# Side-chain changes in a minibinder against an SDR family oxidoreductase

The target was an SDR family oxidoreductase from Actinomycetes.

Target sequence: MRGLQGKRIVIAGGAAGIGASTAERLTKEGASVVIGDRNLDAAQTTAKRLNETGGTALAVEFDLADESSIQALIHTAVTELGGIDGLFNVGADLSPQNLGRDTNLLDMDLAVWRRTFEVNLFGYALTCRAAIPHLLAQGGGAIVNTSSGSAWIGEPERPAYGASKAAINALTRHIASAWGKQGIRCNTVAPGVTMTETAQQQAGEELKAMVLGMVRSPRLGLPADPAAAATFLLSDDATWVNGQAWSIDGGMTIRD

Starting binder sequence: SDETDVKLDELRLAFREIMDLHGDMVQIAEKSGSEADTKKAARFKELFNEFAADFRAQEEEAAQ

All structures and effects on binding described here were computed, and none was measured in an experiment.

## Round 1: D2->S

D2, at the start of the binder's first helix, lay near the like-charged target residue D41. With serine in its place, the modelled interaction got stronger, and the variant became the parent sequence. S2 formed a hydrogen bond to target T45, and removing the repulsion between two acids probably helped.

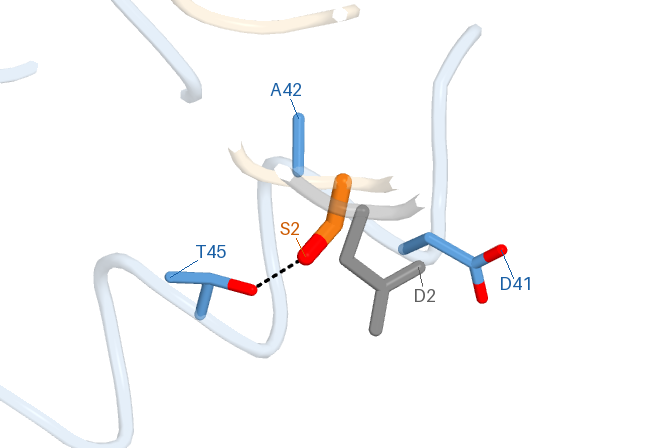
Binder D2->S near target D41, A42 and T45, with the old binder laid onto the new pose, the old side chain gray, the new one orange and target residues blue. Dashes in these pictures mark polar contacts in a single prediction; the text follows the consensus of the predictions, so the two can differ.

## Round 2: D24->L

Farther along helix 1, binder D24 only grazed target I153, M214, M252 and T253. Leucine made the modelled interaction much stronger and was carried forward. L24 rested against target M214 and M252. This largely nonpolar patch likely suited a hydrocarbon side chain better than a carboxylate, which is costly to remove from water.

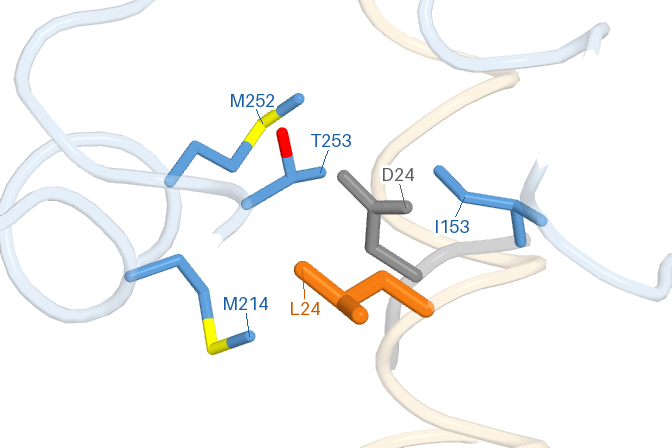
Binder D24->L with target I153, M214, M252 and T253.

## Round 3: L47->Y

In helix 2, binder L47 lay against target E206 and L207. The modelled interaction became much weaker with tyrosine, so leucine stayed. Y47 kept its contact with L207 but lost E206, suggesting that the large, rigid ring fitted this target helix poorly.

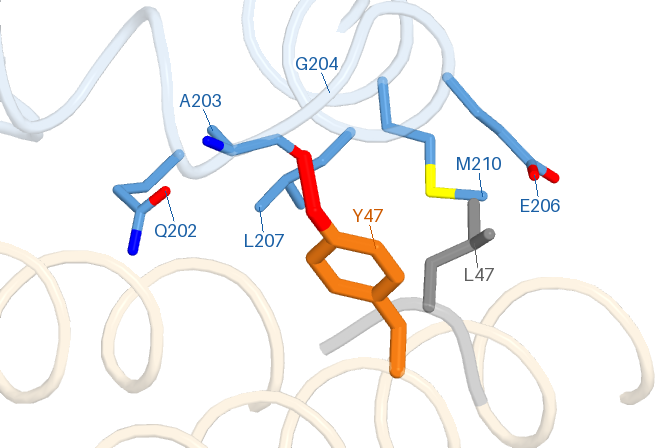
Binder L47->Y with target residues including E206, L207 and M210.

## Round 4: E17->P

Binder E17, midway along helix 1, touched target V193 and hydrogen-bonded to the backbone and side chain of T194. Proline gave a far weaker modelled interaction and was discarded. P17 still met V193, but the hydrogen bonds were gone. Because proline lacks a backbone NH, it may also have strained the helix.

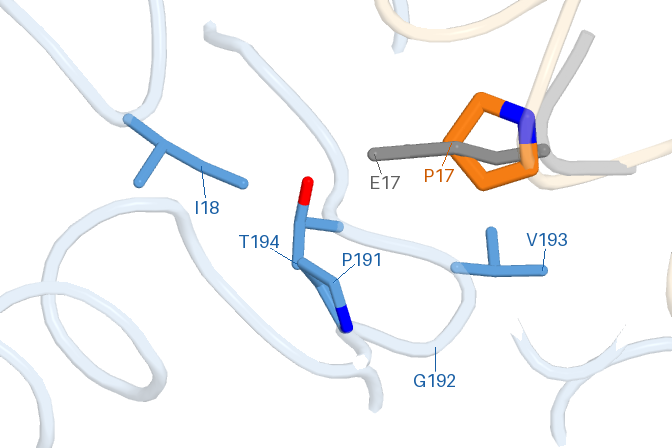
Binder E17->P with target I18 and P191 through T194.

## Round 5: L21->K

One helical turn away, binder L21 sat among target V211, M214 and M252. Substituting lysine weakened the modelled interaction greatly, leaving the parent sequence unchanged. K21 reached target V193, M214 and M252, so the likely penalty lay in placing a charge among nonpolar groups.

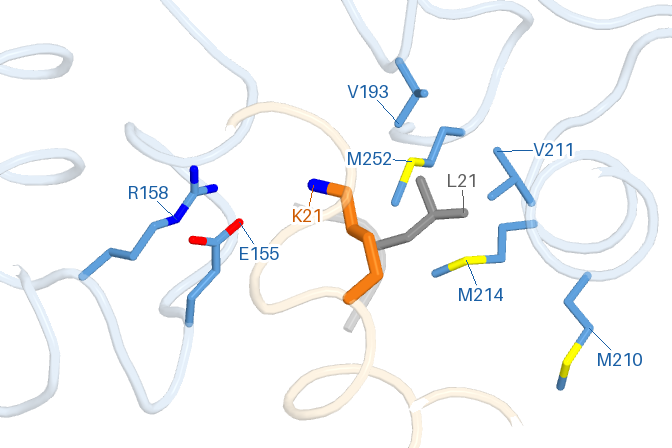
Binder L21->K with target residues including V193, V211, M214 and M252.

## Round 6: K45->E

K45, in the binder's second helix, formed a salt bridge with target E157. When its charge was reversed, the modelled interaction got weaker, and lysine was retained. E45 found no lasting partner on the target, and the lost attraction probably accounted for the decline.

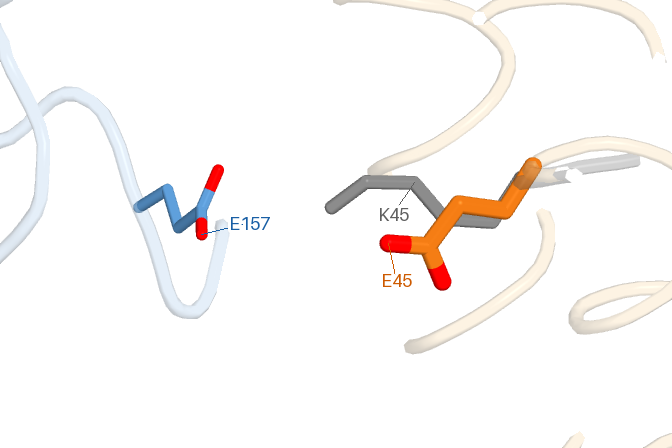
Binder K45->E with target E157.

## Round 7: L47->F

Binder L47, still against target E206 and L207, was next changed to phenylalanine. A much weaker modelled interaction resulted, and the mutation was dropped. F47 touched target E206 and M210 but left L207. Since tyrosine had also fared badly, aromatic bulk or shape seemed a likelier cause than tyrosine's hydroxyl.

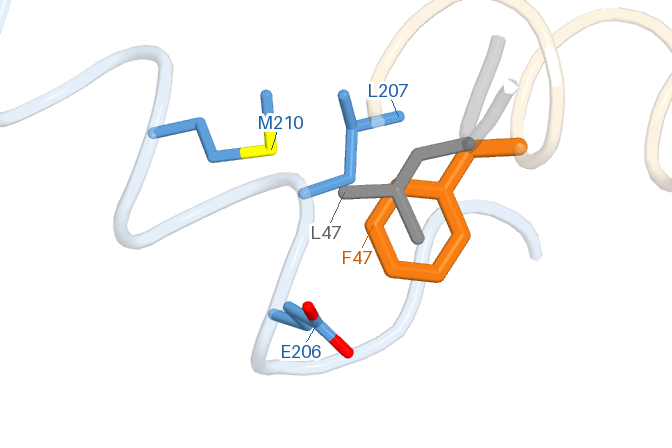
Binder L47->F with target E206, L207 and M210.

## Round 8: E10->T

In helix 1, binder E10 contacted target T196 and T198, hydrogen-bonding to the latter. Threonine left the modelled interaction far weaker and was not kept. T10 touched only T196 and was probably too short to maintain the bond. Elsewhere, binder D9 came near the like-charged target D37.

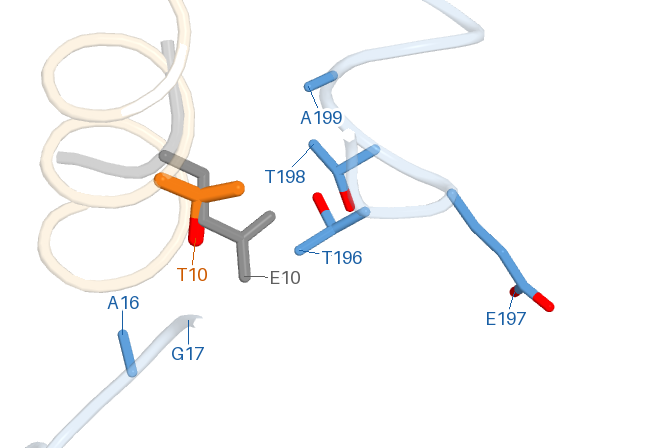
Binder E10->T with target residues including T196, T198 and A199.

## Round 9: F44->Y

Binder F44, in helix 2, leaned on target L207 and M210. Adding a hydroxyl to its ring made the modelled interaction much weaker, so phenylalanine remained. Y44 had the same partners, and its own contacts did not explain the result. Partial burial of the hydroxyl was one possible cost.

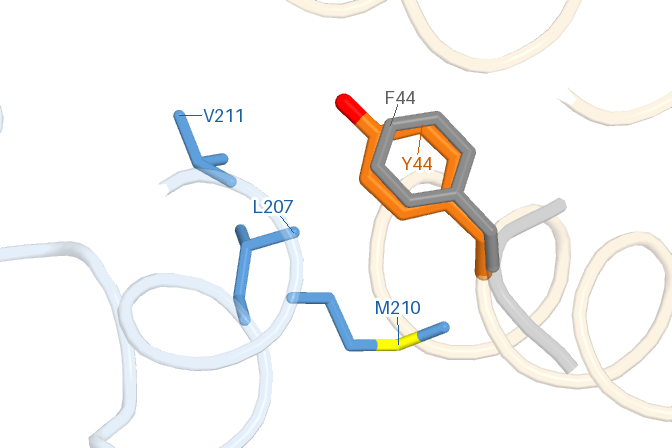
Binder F44->Y with target L207, M210 and V211.

## Round 10: E17->Q

Glutamine replaced binder E17, the residue that touched target V193 and hydrogen-bonded to T194. The modelled interaction grew stronger, and Q17 entered the parent sequence. It preserved those contacts and added a hydrogen bond to the backbone of target G192. An amide can donate to a backbone carbonyl where a carboxylate cannot, which plausibly explained the gain.

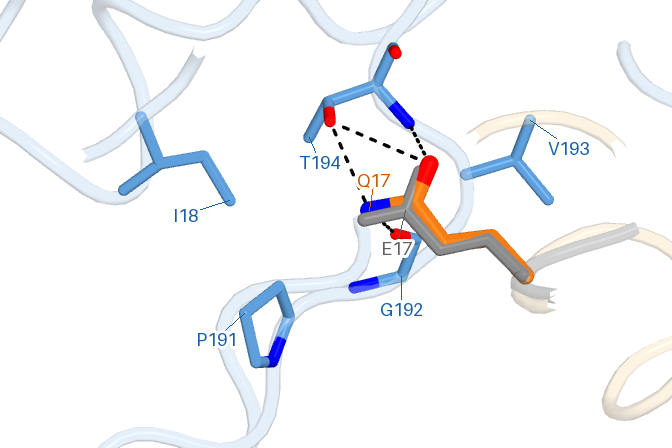
Binder E17->Q with target residues including G192, V193 and T194.

## Round 11: E10->Y

In the new parent sequence, binder E10 lay against target T196 and hydrogen-bonded to T198. With tyrosine, the modelled interaction weakened sharply, and glutamate stayed. Y10 merely brushed target T196 and A199. Both a small and a large replacement had lost the bond to T198, suggesting that glutamate's reach and hydrogen bonding mattered.

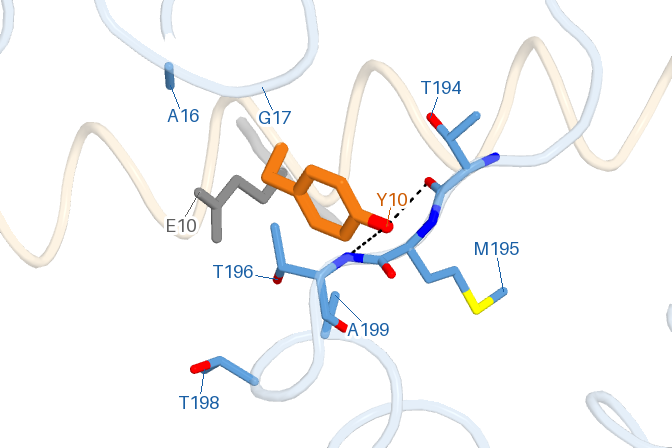
Binder E10->Y with target residues including T196, T198 and A199.

## Round 12: R16->S

Binder R16, in helix 1, hydrogen-bonded to the backbone of target D93 and touched L99 and Y161. Serine left the modelled interaction about the same, and the parent sequence stood. S16 formed a hydrogen bond to target Y161 and a backbone hydrogen bond with R158, which may have offset the loss of arginine's contacts.

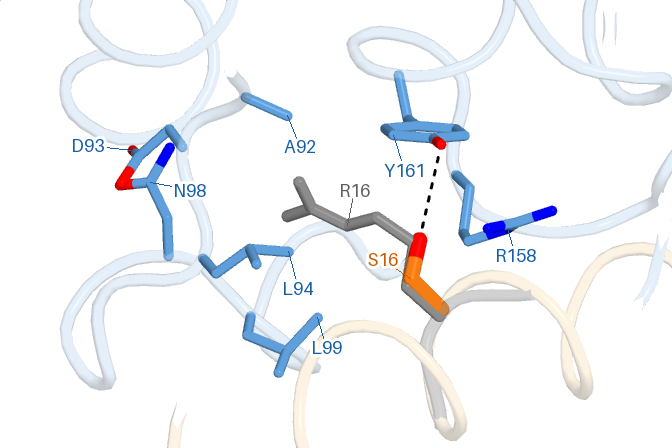
Binder R16->S with target residues including D93, L99, R158 and Y161.

## Round 13: R16->S/F48->V/F55->L

This round changed binder R16, which contacted target D93, L99 and Y161, along with two helix 2 residues. Binder F48 lightly touched target L207, and binder F55 skimmed target L99. Together the mutations made the modelled interaction stronger, and all three were carried forward.

S16 again bonded to target R158 and Y161, while V48 grazed target L207 and L55 grazed target Q202. Binder A14, F15 and F51 gained contacts with target M195, G100 and Q202, respectively. The smaller side chains may have let the helices settle differently, but no single mutation could be credited.

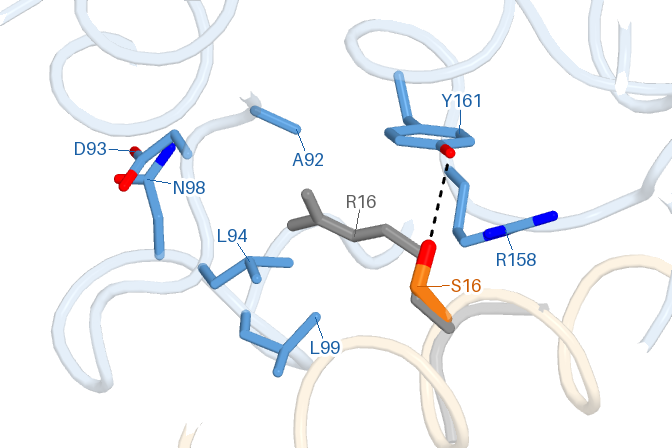
Binder R16->S in the combined variant, with target residues including D93, L99, R158 and Y161.

## Round 14: S2->L

Binder S2 now hydrogen-bonded to the backbone of target A42. The modelled interaction scarcely changed with leucine, so serine was kept. L2 lay against target D41 and A42, apparently trading a hydrogen bond for packing. The benefit in round 1 may therefore have come mainly from removing the negative charge.

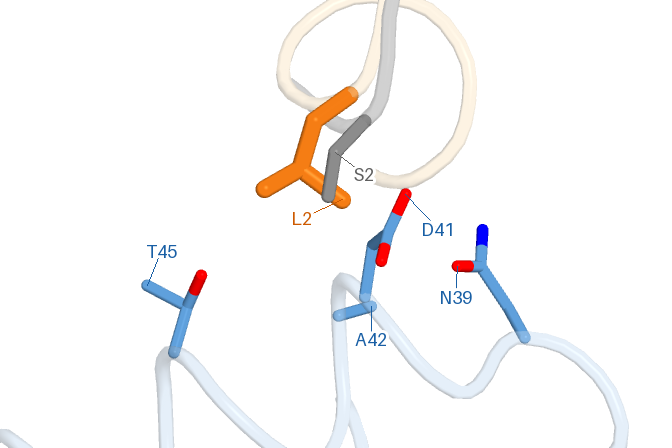
Binder S2->L with target N39, D41, A42 and T45.

## Round 15: F15->L/I18->F/R56->K

In helix 1, binder F15 touched target L99 and G100, and binder I18 touched target V193 and L207. R56, in the binder's second helix, had no persistent target contact. With all three replaced, the modelled interaction held roughly level, and none was adopted.

L15 retained only L99, F18 added target M195 and V211, and K56 still lacked a steady partner. Gains and losses may have cancelled, although the mutations were not tested separately.

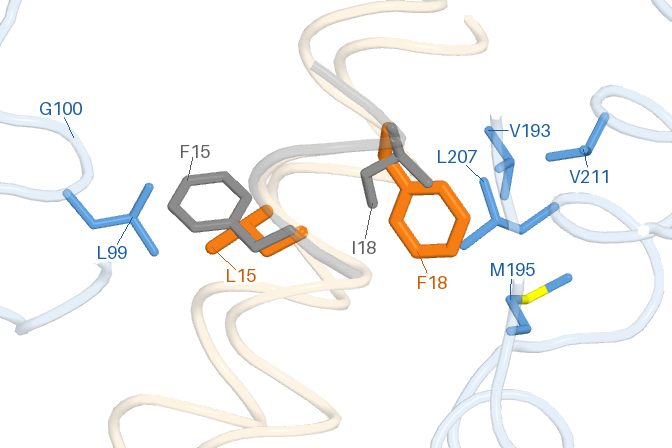
Binder F15->L/I18->F with target L99, G100, V193, M195, L207 and V211.

## The resulting design: D2->S/R16->S/E17->Q/D24->L/F48->V/F55->L

The best variant was the one from round 13. Its modelled interaction was much stronger than that of the starting binder, and its interface was predicted with confidence.

Final binder sequence: SSETDVKLDELRLAFSQIMDLHGLMVQIAEKSGSEADTKKAARFKELVNEFAADLRAQEEEAAQ

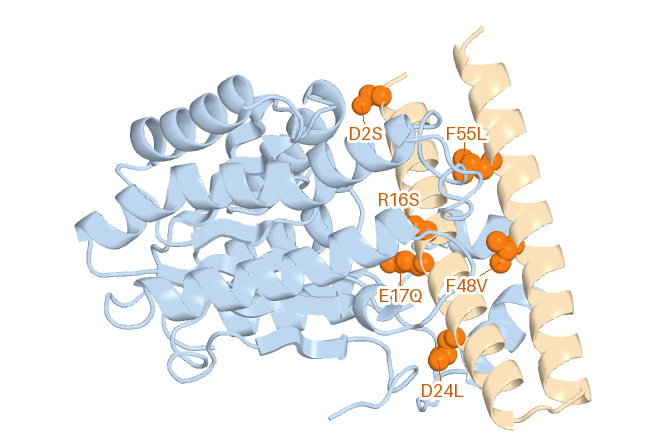
The whole final complex, with the target pale blue, the binder pale orange and side chains that differ from the start as orange spheres.

## What the target wants from a binder

The predictions favored a nonpolar face against target L207, M210, V211, M214 and M252, supplied largely by binder L21, L24, F44 and L47, with support from I18. Beside it, they favored well-matched polar groups: binder E10 for target T196 and T198, the amide of binder Q17 for target G192 and T194, and the positive charge of binder K45 for target E157.

Elsewhere on the binder, position 2 did about equally well with either uncharged residue tried, and position 16 accepted arginine or serine. Smaller residues at 48 and 55 were favored in combination with S16.

The models argued against charges at binder positions 21 and 24, acids at 2 and 45, threonine or tyrosine at 10, proline at 17, a ring hydroxyl at 44 and aromatic side chains at 47.